# Side-chain preferences of a minibinder against a nonstructural protein

A methionine on a helix of the target, a nonstructural protein, offers a nonpolar surface between an arginine and a lysine. The binding site runs from this helix across neighbouring strands and loops, and a 92-residue minibinder covers it with two helices. All structures and effects on binding described here come from a prediction model, and none is measured.

Target sequence: MINEIYAIYDQATKAFVQFVPCMNERVANMTFEKLFKDKRLNVPMLYDYPNTFDVYCLGTFDDNTGIFENLPQHLLLLNFGSFAD

Starting binder sequence: SEEAKELKRQIKNIEKIMESIKEMADVVKDLIQDVEEELEEAKEEEGEDSEKVKELKENLEDLREQYKADHKMLKPLNARLDALEDELAELQ

Computed backbone of the complex, before any changes:
């Protein structure tokens, strides 16, 4: 199966801080909302300034071959500010 | 050596990826429980043929599939980790 690779982007530091594999966008949206609302992310600034953190799809992982592939461009999924309000 | 440093870096990266997958599997497990409870409530309140029950069943199916995928992903990552550790051992 192909998993999509999502990562949390910190706009202030311009760095990716968390890696999350999800089979599709539906699972990704549910997962990131759960992570935010249950405060399970070890990124304290995210809970104070959620609007400065994005989720991008970076690429894929094939669990049959073990091969990671990058997307030619990272695709924005969501911004954590959307869960705060 | 530079080869050993690079191998150690790759090993650490694979270990971090595997740990993240294990943590996310726990999150997905909790999501499955949440959706199962929501589904039972929706069946009682809106009936088994409602659009809400249909949507919750689709979410639950995807989440259960994700949970299996999380554990399946660990197998090729473990194999890659073992290969890197063997290569590092031969340099030392």
């Amino acid at each position: 199966m192909i998993n999509e690779i999502y990562a949390i982007y910190d706009q202030a530091t311009k760095a990716f801080v968390q890696f999350v594999p999800c089979m599709n966008e539906r699972v990704a949206n549910m997962t990131f909302e759960k992570l935010f609302k249950d405060k399970r992310l070890n990124v304290p600034m995210l809970y104070d300034y959620p609007n400065t953190f994005d989720v991008y799809c970076l690429g894929t992982f094939d669990d049959n071959t073990g091969i990671f592939e990058n997307l030619p461009q990272h695709l924005l999924l969501l911004n954590f500010g959307s869960f705060a309000d | 050596s530079e080869e050993a440093k690079e191998l150690k870096r790759q090993i650490k990266n694979i270990e971090k990826i595997m740990e993240s997958i294990k943590e996310m599997a726990d999150v997905v497990k909790d999501l499955i429980q949440d959706v199962e409870e929501e589904l039972e409530e929706a069946k009682e309140e809106e009936g088994e043929d409602s659009e809400k029950v249909k949507e919750l069943k689709e979410n639950l199916e995807d989440l259960r599939e994700q949970y299996k995928a999380d554990h399946k992903m660990l197998k090729p990552l473990n194999a890659r980790l073992d290969a890197l550790e063997d290569e590092l051992a031969e340099l030392q």

Each trial makes one mutation in the template, meaning the best design so far, and is judged against it.

## The target helix

Trial 1. Swap in V27→E on binder helix 1 and the binder ends up weaker in the prediction. The valine rests against target K34, L35 and R40. Glutamate adds a salt bridge to R40 but loses K34, while binder D34 comes close to the like-charged target D38 and binder D62 loses its hydrogen bond to target N24. The new ion pair apparently does not repay these changes, and the template keeps valine.

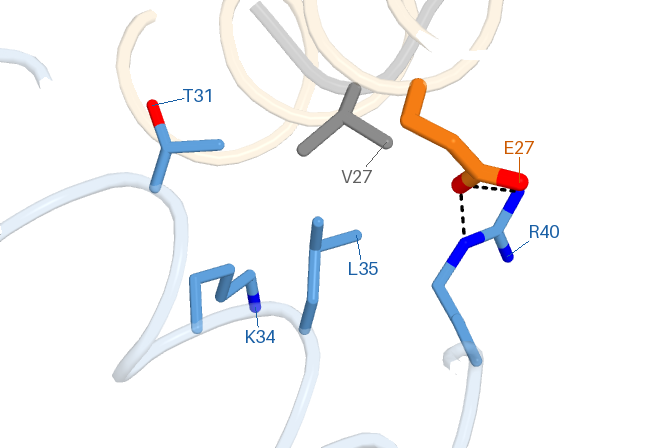
V27→E beside target T31, K34, L35 and R40, with the old side chain gray, the new one orange and target residues blue. Each close-up shows one of several predicted models, with close polar atoms joined by dashes; the description keeps to bonds found in a majority of the models.

Trial 2. The L63→Y variant, altered in helix 2, is predicted to lose affinity. Both side chains lie against target M30, but with tyrosine, binder L31 loses M30 and binder V27 loses target K34 and R40. The larger ring probably disturbs the seating of helix 1. Leucine stays.

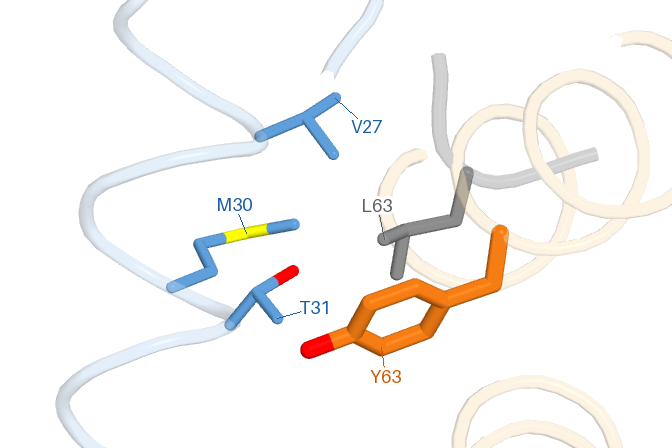
L63→Y with target V27, M30 and T31.

Trial 3. In this model, D34→W appears to leave the binder worse at binding the target. The aspartate, on helix 1, forms a salt bridge with target K34, whereas tryptophan only grazes that lysine. A charge pair is given up for almost no packing, which likely explains the loss, so aspartate is retained.

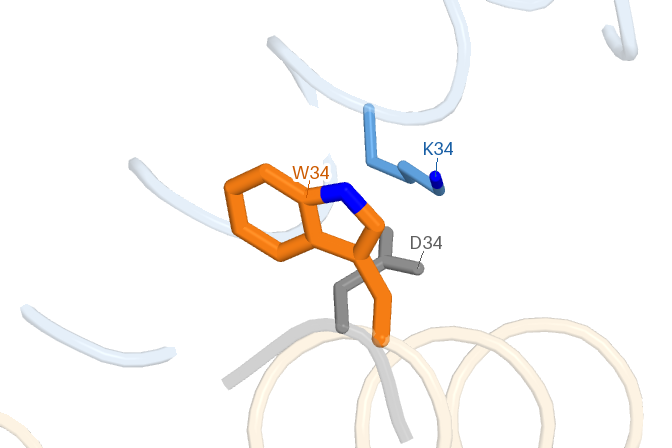
D34→W with target K34.

## The patch around target N3, F61 and D63

Trial 4. Predicted affinity for the A69→S variant goes up. The alanine, on helix 2, makes only marginal contact with target M1 and N3. Serine hydrogen-bonds to target N3 and D63, and binder M73 now also lies against D63. A hydroxyl can both donate and accept hydrogen bonds while adding little volume, which seems well suited to this polar spot. The variant becomes the template.

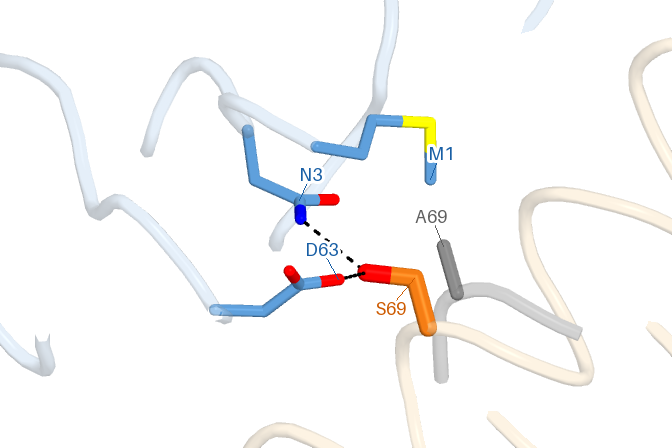
A69→S with target M1, N3 and D63.

Trial 5. The K72→H variant is expected to be less able to bind the target. The lysine, on helix 2, lies along target D63, forms a salt bridge with it and hydrogen-bonds to target N64. Histidine, shorter and mostly neutral, scarcely reaches D63. Binder S69 also loses its bond to D63, and binder S20 and Q66 lose theirs to target Q18 and the P21 backbone. Lysine's reach and charge both seem useful, and it is kept.

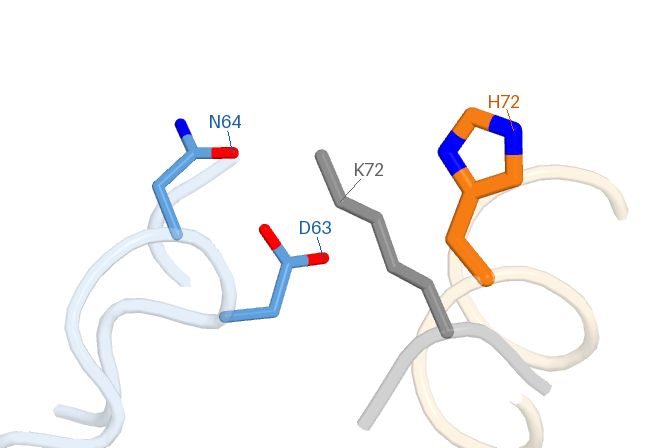
K72→H with target D63 and N64.

Trial 6. If L77→V is introduced into helix 2, binding is predicted to weaken. Leucine leans on the ring of target F61, but valine makes no lasting contact with the target. Nearby, binder M73 loses target N3 and D63, and binder P76 loses target G66. Valine is probably too short to hold this end of the helix against the target. The template is unchanged.

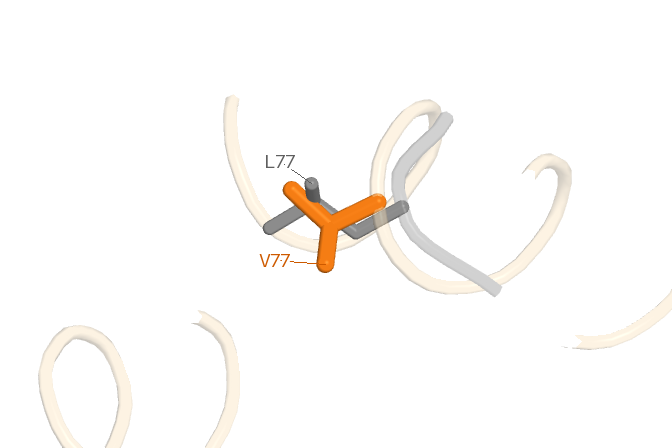
L77→V, with the old binder laid onto the new pose and no target residue close enough to draw.

## Helix 1 and the strand from target Q18 to C22

Trial 7. Swap in M24→L and the modelled binding ends up weaker. The methionine bridges target V20 on the strand and L35 on the helix. Leucine keeps V20 but touches P21 in place of L35; binder S20 also loses its hydrogen bond to target Q18, and binder L77 comes off target F61. As both residues are nonpolar, the difference is plausibly one of shape, with the longer, unbranched chain better able to span the gap. Methionine remains.

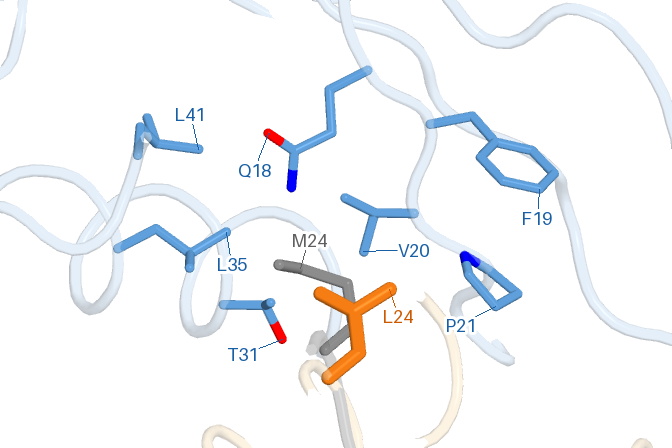
M24→L with target Q18, F19, V20, P21, T31, L35 and L41.

Trial 8. The E23→N variant loses affinity in the prediction. The glutamate only brushes target Q18, and asparagine has no persistent target contact. The hydrogen bond from binder S20 to Q18 disappears too. Glutamate may support that bond indirectly, or simply stabilize the helix better than asparagine does, but the contacts do not settle the cause. The mutation is dropped.

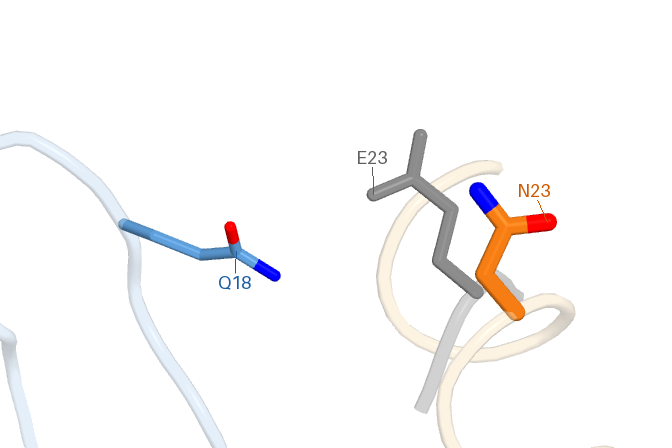
E23→N with target Q18.

## The M23 loop and the adjoining target helix

Trial 9. In this model, E65→I appears to leave the binder no better or worse at binding the target. The glutamate, on helix 2, sits against target M23; isoleucine does the same and also reaches target M1. These loop methionines seem to accept either a charged or a nonpolar neighbour, and the extra contact brings no evident benefit. The template keeps glutamate.

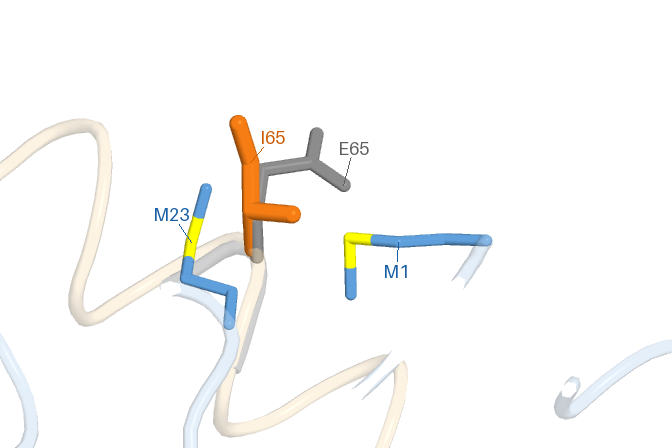
E65→I with target M1 and M23.

Trial 10. Predicted affinity for the L31→F variant goes down. Leucine, on helix 1, nestles among target M30, T31 and K34, and phenylalanine loses T31. Binder V27 also loses target K34, binder D62 loses its bond to target N24, and binder D34 approaches the acidic target D38. As at binder position 63, an aromatic ring seems to unsettle the fit around M30, so leucine is retained.

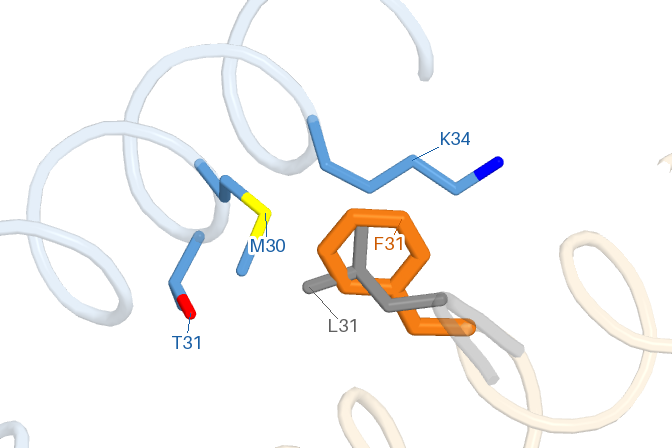
L31→F with target M30, T31 and K34.

Trial 11. The E55→N variant is expected to be about as able to bind the target as the template. The glutamate, on helix 2, has no stable contact with the target, and asparagine barely reaches target R26. The position is probably too peripheral for this change to matter, and the mutation is not carried forward.

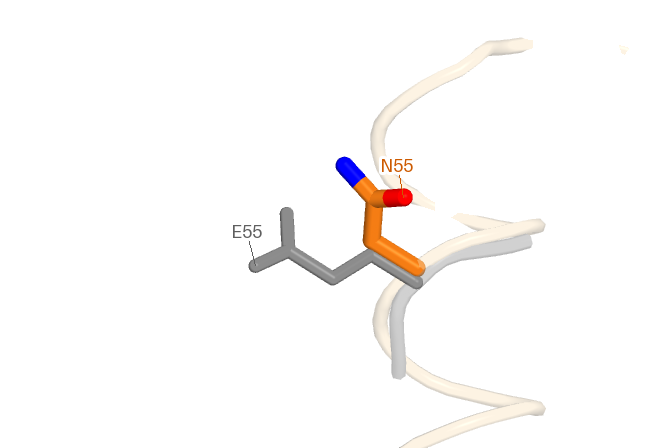
E55→N, with no target residue near enough to be shown.

Trial 12. If N59→W is introduced into helix 2, predicted binding stays about the same. Asparagine hydrogen-bonds to target R26 and touches M30. Tryptophan gives up the bond but lies against both residues, and binder L63 gains contact with target V27. The added packing may roughly offset the lost polar interaction. Bulk is tolerated here without being rewarded, and asparagine stays.

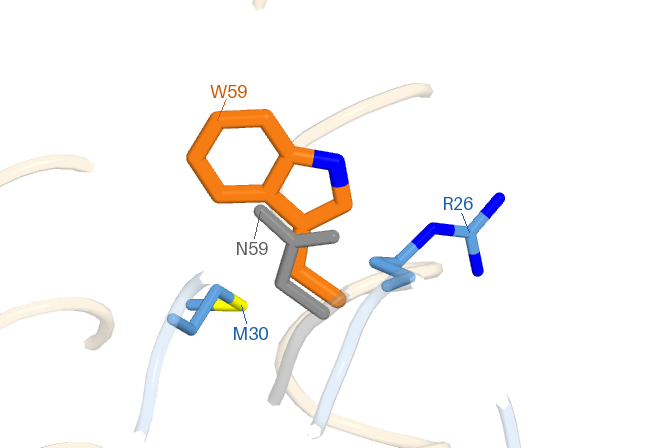
N59→W with target R26 and M30.

## The surface near target F19 and the helix-side rim

Trial 13. Swap in I17→F on helix 1 and the binder ends up stronger in the prediction. The isoleucine touches target F19 in the starting design but has no consistent target contact in the current template. Phenylalanine reaches into a nonpolar cluster of target I5, F19, P21 and F68, and binder L77 regains a contact with F68 seen in the starting design. The ring likely covers hydrophobic surface that isoleucine leaves open. This variant, which also carries S69, is the new template.

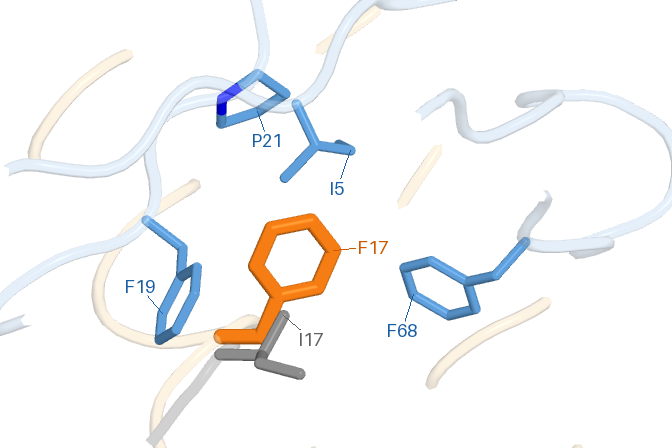
I17→F with target I5, F19, P21 and F68.

Trial 14. The E55→N variant, now made in the template with F17, is predicted to keep its affinity. Neither side chain holds a contact with the target, consistent with a position outside the working interface. Glutamate is left in place.

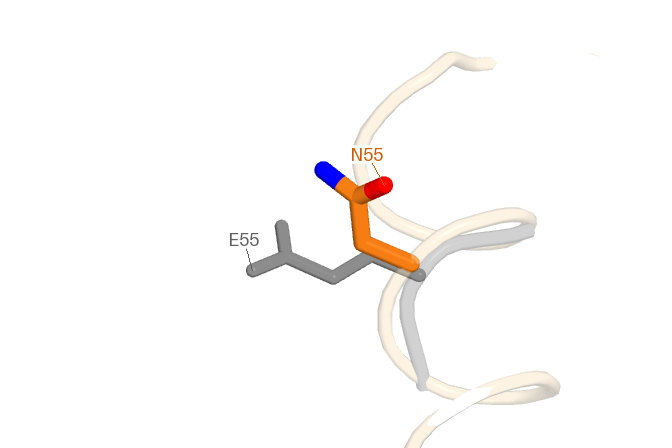
E55→N in the F17 template, with no target residue close enough to draw.

## Helix 2 opposite target N3 and D63

Trial 15. In this model, S69→D appears to leave the binder worse at binding the target. Aspartate keeps the hydrogen bond to target N3 and touches M1, but it loses serine's bond to target D63 and places a negative charge beside that residue. The salt bridge from binder K72 to D63 also breaks, and binder P76 leaves target G66. Both repulsion and the larger side chain may contribute. Serine is kept.

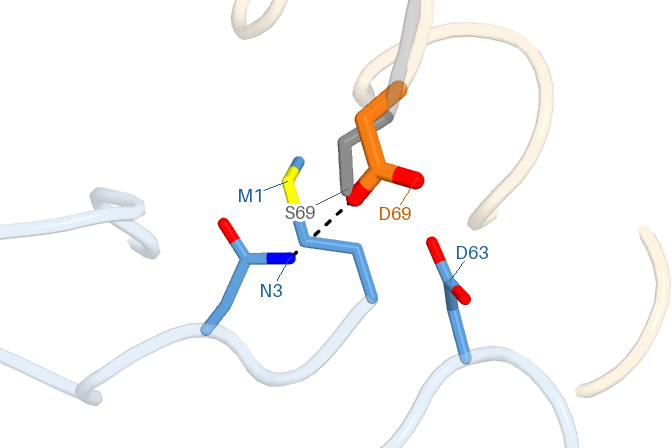
S69→D with target M1, N3 and D63.

Trial 16. Predicted affinity for the S69→N variant falls sharply. Like aspartate, asparagine bonds to target N3 and touches M1 but makes no bond to D63. Binder Q66 and S20 lose their hydrogen bonds to target N3 and Q18, respectively, and binder M73 loses D63. Since this neutral residue also fares poorly, charge cannot be the whole explanation at this position; the site probably needs a side chain small enough to bond to N3 and D63 together. The contacts do not clearly explain why asparagine costs more than aspartate. Serine again remains.

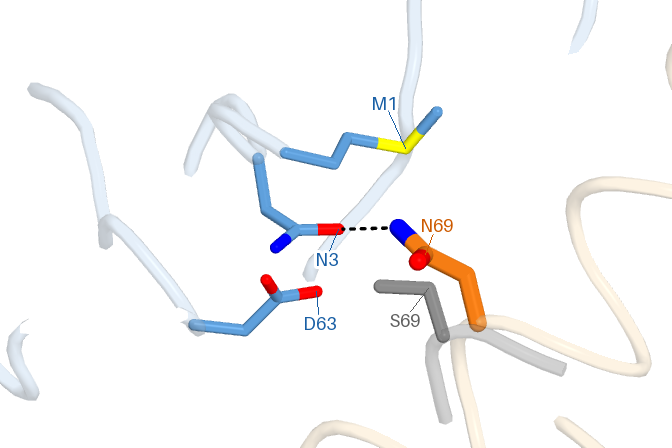
S69→N with target M1, N3 and D63.

Trial 17. The M73→Q variant is expected to be far less able to bind the target. Methionine, on helix 2, fits among target N3, P21, F61 and D63, and glutamine keeps all of these except N3. That small change hardly accounts for so large a drop. A plausible cause is the burial of a polar amide against proline and phenylalanine, with no hydrogen bond to the target in return. The template keeps methionine.

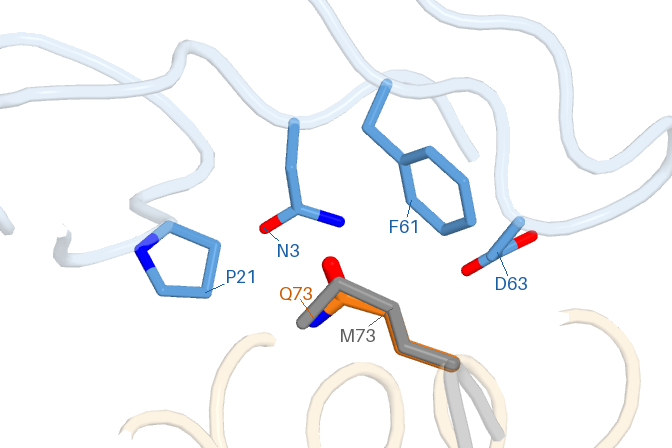
M73→Q with target N3, P21, F61 and D63.

## The whole interface

The best design is the template from trial 13, which differs from the start by A69→S and I17→F. It is predicted to bind far better than the starting design, and its interface is modelled with confidence.

Final binder sequence: SEEAKELKRQIKNIEKFMESIKEMADVVKDLIQDVEEELEEAKEEEGEDSEKVKELKENLEDLREQYKSDHKMLKPLNARLDALEDELAELQ

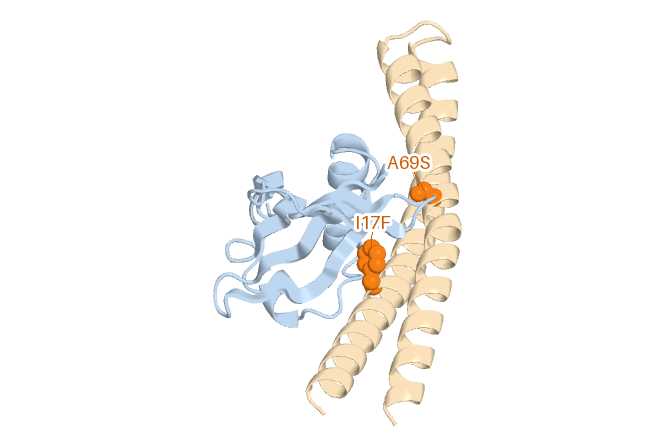
The final complex, with the target pale blue, the binder pale orange and the side chains that differ from the start as orange spheres.

The predictions favor a nonpolar core with side chains matched to each space. Binder position 17 does best with an aromatic ring against target I5, F19, P21 and F68. Methionine suits position 24, between target V20 and L35, and position 73, against target P21 and F61, while position 77 needs leucine's reach. Along the target helix, the model prefers binder V27, L31 and L63 to the charged or aromatic replacements tried.

Around this core, the predictions favor a small hydroxyl at binder position 69 for target N3 and D63, a long positive side chain at 72 for target D63 and N64, and an acid at 34 for target K34. Binder E23 is also worth keeping, for less certain reasons, whereas positions 55, 59 and 65 tolerate the changes tried. On this evidence, a design should above all avoid an amide at 69 or 73, and also an acid at 69 or added bulk at 31 and 63.